# Engineering a nanobody against a bacterial DUF2442 protein

The target is a bacterial protein containing a DUF2442 domain, and the sequence used here may represent only part of the full protein.

Target sequence: MTTLQTEIQIAKAQNVTVTDDSLTVDLTDGRTISVPLAWYPRLVHSTPQERNNWRLIGNGEGIHWPDLDEDLSVEGLLLGRPSGESQRSFQRWLDERAQRSKQS

Starting nanobody (VHH): QVQLVETGGGLVQAGGSLRLSCATSGFIDNILVEGWYRQAPGKERELVASITGRGLTLYADSVKGRFTISRDNAKNTISLEMNSLKPDDTAVYYCNIIYFRGGYINNWGQGTQVTVSS

Folding the sequences together gives this model.
């Protein structure tokens, strides 16, 4: 009889849903985690096409949005960590995004 | 705490113009970006125009050349001047602000309806 073991190290994402208000991640161990979208300002300041274009990285240990150059770790989500991006970094991303729109 | 109030929506014929305004109640330093979004029935909310804290503007392709976002710092308002309106512009328009106060804060207004008839 195999003892069920709780692994505290590697929970993996298998599905991601982004709404106007929340980021929801389904994990391979059966849990679902939902956090306020406001924790991740790049996801707030994005189009539906951009926020829905996500990819799993590290076999589901992380999530990447190529259009936003945003990475999230499942470990960070489990620990309740919002974006650690500095104001200066986010401001730079916003400005670059606005400048690209003018050159298209 | 901080509240956003949109005004200026309404019914207008195609080809017409409207000017939306968004007023902020309360003082905000460290504004990172302010913007207008819209949501038509059955669609996701989409960014229409934004202006960064440093004054750089961004427009959705569908409104470039027709819409202009501006900020009046003395009145704590942002405005969206909408010209050459089309029926496809019909939506609820929402004002949004992202600022930093011990963390990122994201505020939305209640929305104002814009209806463009042909």

The site combined a helical stretch of the target, including Gln87, Phe90, Gln91, Leu94 and Asp95, with a patch around Pro41, Val44 and His45 and a loop bearing Asp20 and Asp21. Residues are numbered sequentially along each chain, not by an antibody scheme.

All structures and binding effects described here were computed, not measured. Each variant was made from the best design so far and compared with it, and every substitution was in the nanobody.

## Variant 1: Y104R

Tyr104 in CDR3 packed against target Pro41 and Phe90 and hydrogen-bonded to the backbone of Glu85 and Ser86. With arginine there, computed binding went down sharply. No reliable pose emerged, probably because a flexible, charged chain was a poor substitute for a ring on this nonpolar patch.

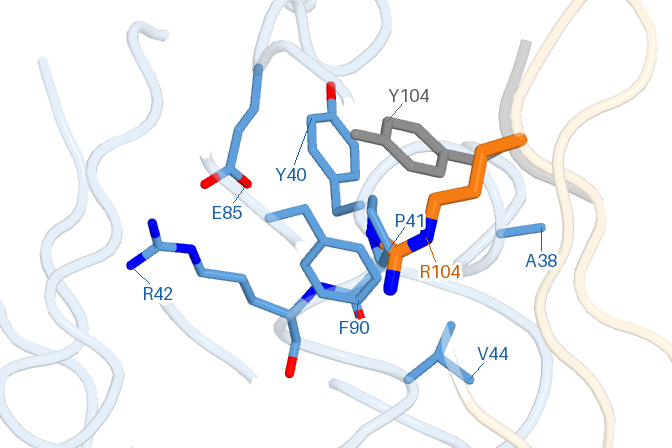
Y104R laid onto the earlier pose near target Pro41, Glu85 and Phe90, with the old side chain gray, the new one orange and target residues blue. Only one of the repeated predictions is pictured each time, with dashes for its possible hydrogen bonds; the text counts only contacts that most of the models share.

## Variant 2: N30R

Asn30 in CDR1 only grazed target Gln87. Predicted binding was greatly reduced by arginine, and the complex could not be modelled with confidence. So light a contact does not explain the loss, although the longer side chain may have lacked room.

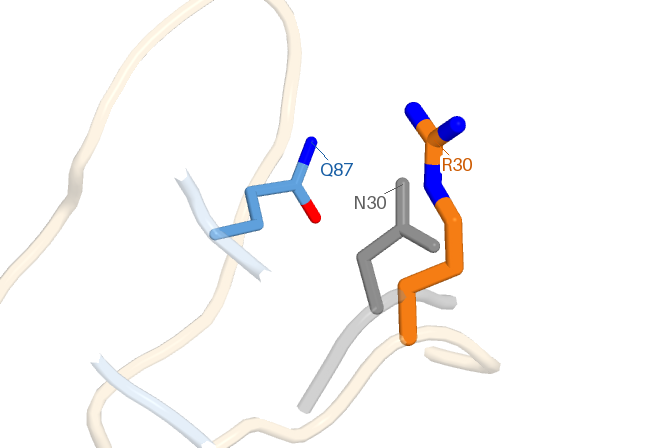
N30R laid onto the earlier pose, beside target Gln87.

## Variant 3: V33I/G53Y/L58E

Val33 in CDR1 rested on target Leu94. In CDR2, Gly53 brushed target Gln91, and Leu58 lay against target Arg97, Ala98 and Ser101. Together the substitutions drove computed binding far down, leaving no dependable pose. Added bulk or the new charge could have been responsible, but their effects could not be separated.

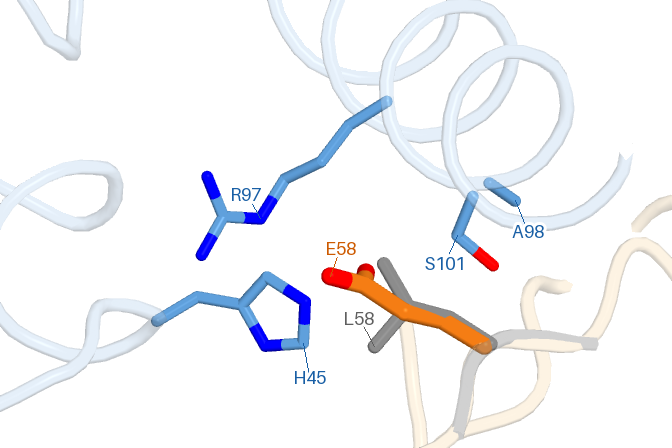
L58E laid onto the earlier pose, near target His45, Arg97, Ala98 and Ser101.

## Variant 4: I98M

Ile98 in CDR3 packed against target Val44 and Phe90. Methionine left predicted binding essentially unchanged. It kept those contacts and reached target Pro41, while nanobody Leu56 and Asn106 lost their packing on target Gln99 and Ala38, respectively. Gains and losses may have cancelled, and isoleucine stayed.

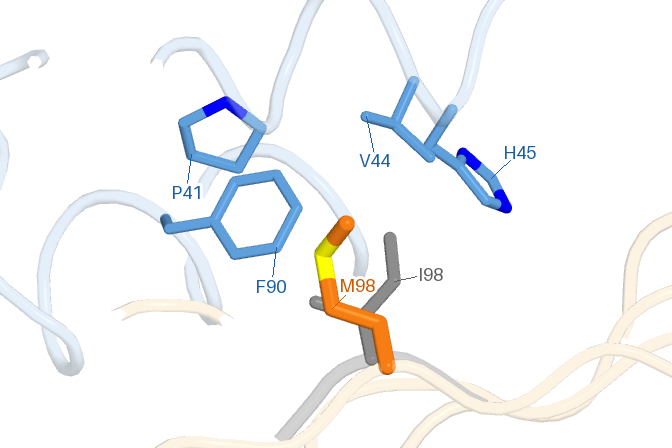
I98M among target Pro41, Val44, His45 and Phe90.

## Variant 5: I31Q

Ile31 in CDR1 made only glancing contact with target Gln91. Glutamine brought a large fall in computed binding, with no trustworthy pose. The contacts offer no explanation; perhaps isoleucine helped to shape its own loop.

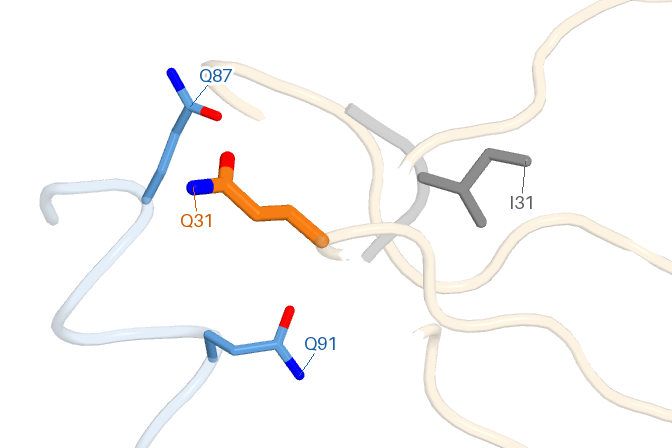
I31Q laid onto the earlier pose, near target Gln87 and Gln91.

## Variant 6: R54N

Arg54 in CDR2 packed on target Gln91 and formed a salt bridge with Asp95. Predicted binding was improved by asparagine, and R54N was carried forward.

Asn54 packed against target Asp95 and hydrogen-bonded to it, while the backbone of nanobody Leu32 gained a hydrogen bond to target Gln91. The shorter side chain may have let the loops settle closer to the helix. Exposed salt bridges often contribute little, since water competes for both charges.

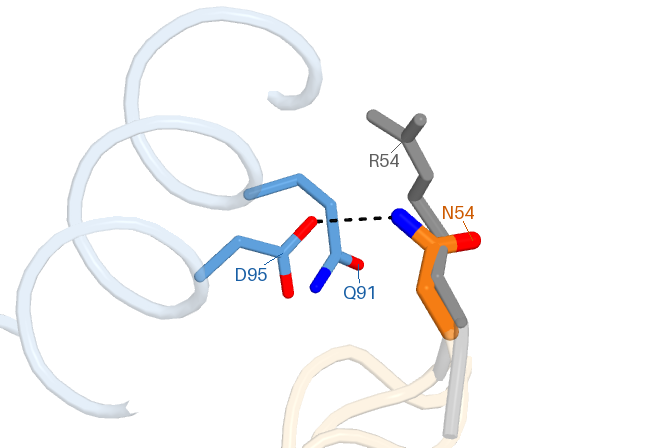
R54N beside target Gln91 and Asp95.

## Variant 7: T52P

Thr52 in CDR2 lay against target Leu94 and Asp95, hydrogen-bonding to the latter. Computed binding dropped steeply with proline, and no convincing pose was found. Proline lacks the hydroxyl and restricts the backbone, so it may have both removed the bond and distorted the loop.

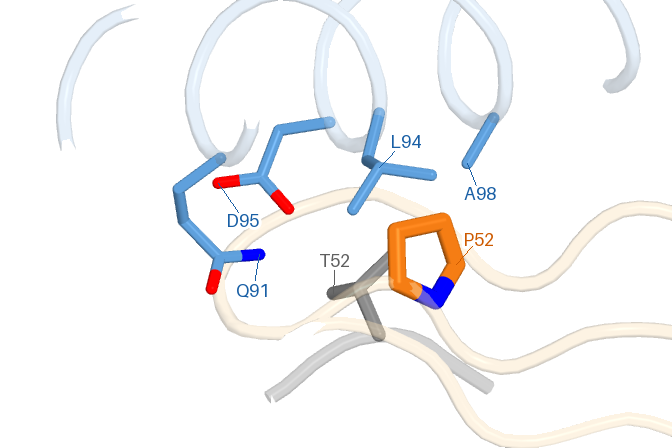
T52P laid onto the earlier pose, near target Gln91, Leu94, Asp95 and Ala98.

## Variant 8: F100L

Phe100 in CDR3 packed against target Gln87. Leucine greatly reduced predicted binding and left the pose uncertain. Being nonpolar was apparently not enough: a flat ring may have covered the glutamine in a way that a smaller, branched group could not.

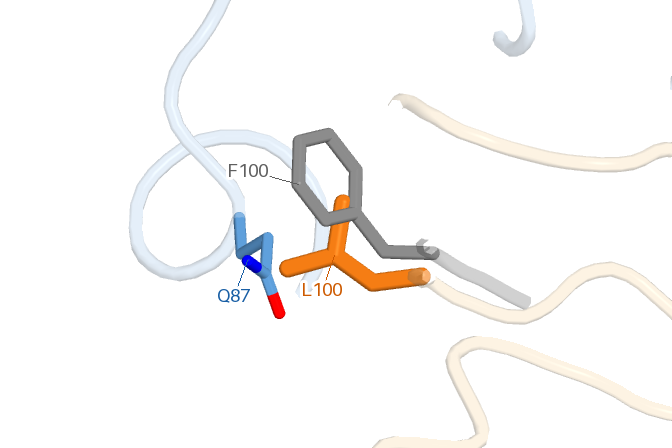
F100L laid onto the earlier pose, beside target Gln87.

## Variant 9: S50F

Ser50 in CDR2 sat at the edge of contact with target His45. When it became phenylalanine, computed binding went far down and no pose was well supported. The likeliest reason was crowding, as a space that held serine need not accommodate a ring.

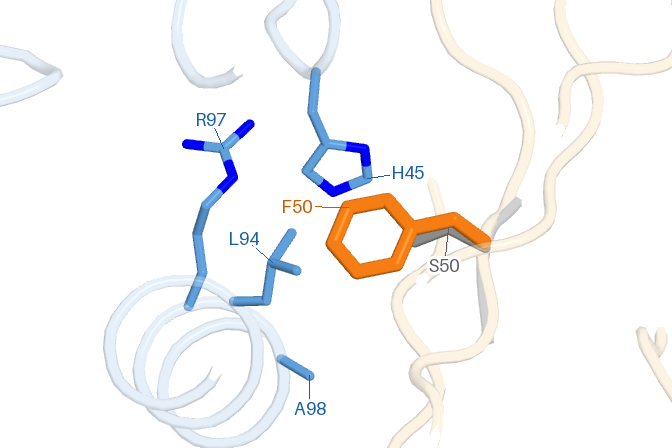
S50F laid onto the earlier pose, near target His45, Leu94, Arg97 and Ala98.

## Variant 10: I98L

Nanobody Ile98, still on target Val44 and Phe90, was replaced by its isomer leucine. Computed binding went up, and I98L joined R54N in the best design so far.

Leu98 touched the same residues, but its neighbors adjusted. Nanobody Tyr104 gained packing on target Ala38, and framework Trp108 packed on target Asp20 and hydrogen-bonded to Asp21. Nanobody Asn106 lost target Ala38, and nanobody Arg45 lost a backbone hydrogen bond with target Arg51. Since methionine had brought no gain, leucine's particular shape probably seated this region better.

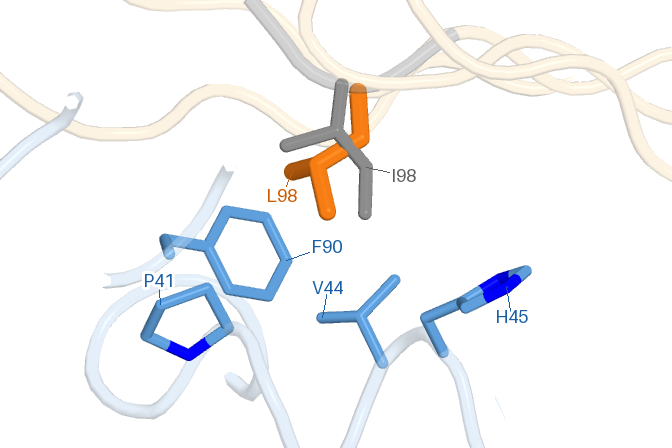
I98L among target Pro41, Val44, His45 and Phe90.

## Variant 11: L56Y

Leu56 in CDR2 rested against target Asp95 and Gln99. With tyrosine, predicted binding stayed about level. The new residue kept that packing and hydrogen-bonded to target Gln99, but nanobody Glu44 lost its hydrogen bond to target Asn52, and Trp108 its packing on target Asp20. These losses may have offset the new bond, and leucine was retained.

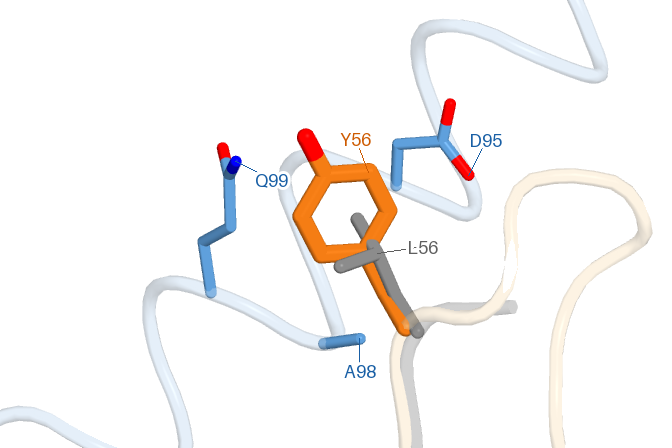
L56Y near target Asp95, Ala98 and Gln99.

## Variant 12: N30D/N54L/L56G

Nanobody Asn30 grazed target Gln87, Asn54 hydrogen-bonded to target Asp95, and Leu56 packed on target Asp95 and Gln99. Predicted binding was reduced by a wide margin in this variant.

Asp30 still only grazed its partner, Leu54 could no longer make the side-chain hydrogen bond, and Gly56 merely brushed target Ala98. Nanobody Leu32, Leu47 and Leu58 also lost contacts. CDR2 had probably loosened its hold on the helix, though no single substitution could be blamed.

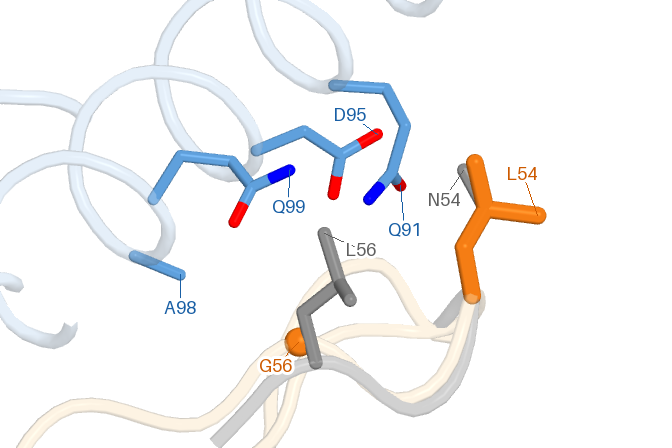
N54L/L56G near target Gln91, Asp95, Ala98 and Gln99.

## Variant 13: G53N/Y104F/N106L

Nanobody Gly53 lightly touched target Gln91. Tyr104 packed on target Ala38, Pro41, Gln87 and Phe90 and hydrogen-bonded to the backbone from Glu85 to Gln87. Asn106, also in CDR3, packed on target Val44 and bonded to the backbone of Asp20. The combination improved predicted binding, and all three substitutions were kept.

The pose shifted. Asn53 hydrogen-bonded to target Gln91, Phe104 kept the ring's packing and extended it to target Glu85 and Ser86, and Leu106 made only light contacts. Nanobody Val33 moved from target Leu94 to Phe90, Tyr37 gained target Asp20, and Thr52 gained target His45, while Leu32 lost target Gln91. The gain belonged to the set as a whole, but it suggested that the hydroxyl at position 104 was dispensable here.

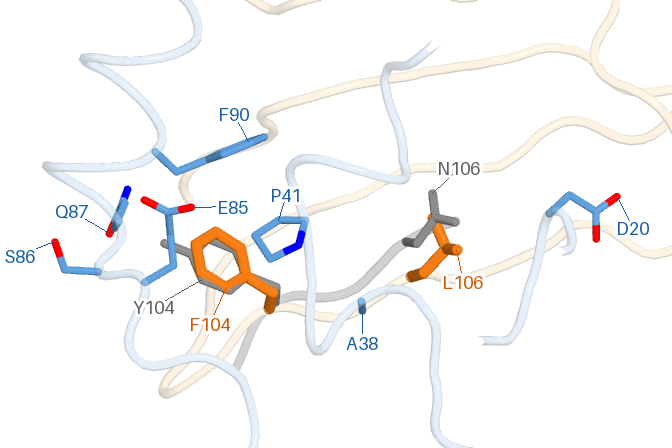
Y104F/N106L near target Asp20, Ala38, Pro41, Gln87 and Phe90.

## Variant 14: R101D

Arg101 in CDR3 had no persistent contact with the target. Reversing its charge made no appreciable difference to computed binding. Aspartate found no partner either, consistent with a position outside the interface, and arginine remained.

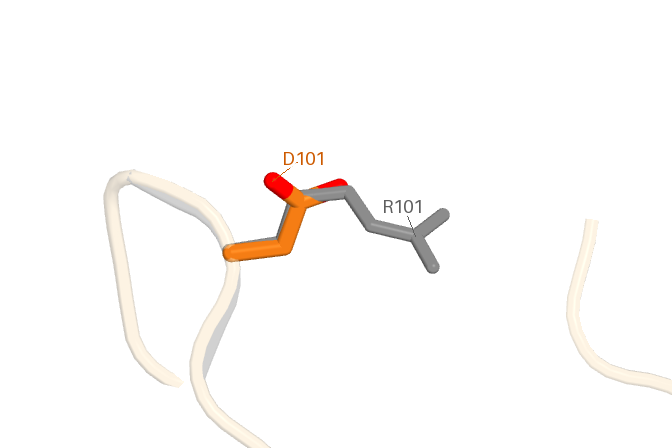
R101D, with no target residue close enough to be drawn.

## Variant 15: D29S

Asp29 in CDR1 had no lasting partner on the target. Predicted binding was about the same with serine, which was not adopted. It too stayed clear of the target, so the charge here seemed to matter little.

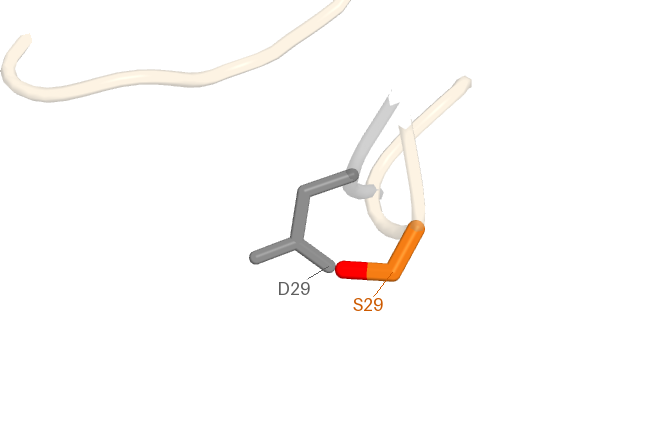
D29S, with no target residue near enough to show.

## Variant 16: I105V

Ile105 in CDR3 just reached target Ala38. Computed binding held roughly steady with valine, and isoleucine was kept. Valine made the same faint contact, suggesting that the extra carbon had contributed little.

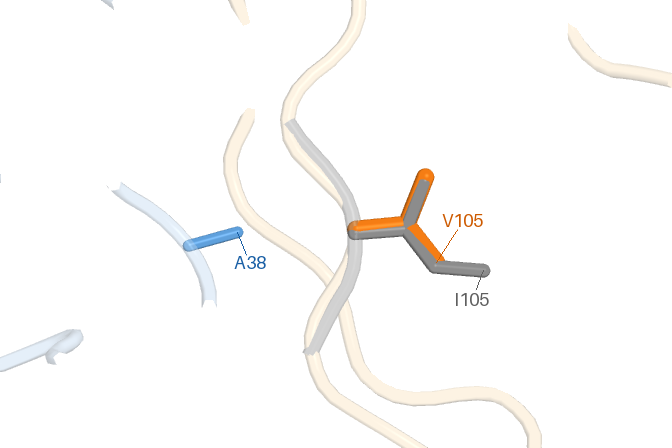
I105V beside target Ala38.

## The resulting design

The best design overall was variant 13, carrying G53N/R54N/I98L/Y104F/N106L. Its predicted binding was greatly improved over the start, and its interface was modelled with confidence.

Final sequence: QVQLVETGGGLVQAGGSLRLSCATSGFIDNILVEGWYRQAPGKERELVASITNNGLTLYADSVKGRFTISRDNAKNTISLEMNSLKPDDTAVYYCNILYFRGGFILNWGQGTQVTVSS

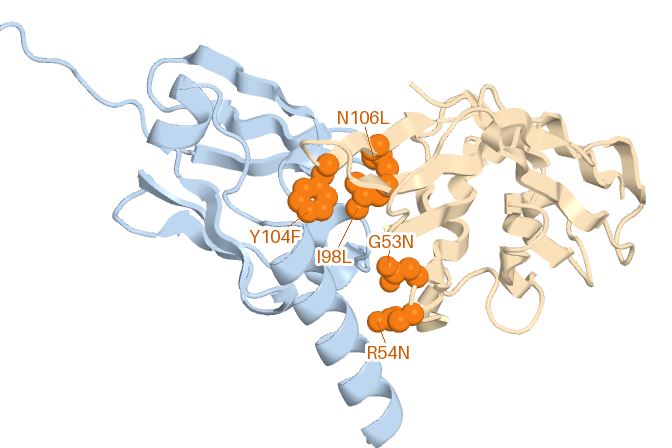
The whole final complex, with the target pale blue, the nanobody pale orange and side chains that differ from the start as orange spheres.

## What this target wants from a binder

The predictions favored well-fitted nonpolar side chains over target Pro41, Val44 and Phe90. Leucine served best at nanobody position 98, alongside an aromatic ring at 104, with Leu32 and Val33 also covering target Phe90. Target Gln87 was met by the ring of nanobody Phe100 and a hydrogen bond from Asn30.

In CDR2, the models favored small polar residues: Ser50 bonded to target His45, Asn53 to target Gln91 and Asn54 to target Asp95, while Thr52 packed on target His45 and Leu94. Nanobody Leu56 and Leu58 added flanking packing. Framework Tyr37, Arg45 and Trp108 engaged the target's Asp20–Asp21 loop, though their roles were not tested by substitution.

The predictions argued against arginine at nanobody positions 30 or 104, glutamine at 31, phenylalanine at 50, proline at 52 and leucine at 100, and against removing the hydrogen bond at 54 together with the packing at 56. The substitutions tried at 29, 101 and 105 mattered little, but a faint contact did not guarantee that a position was free to change.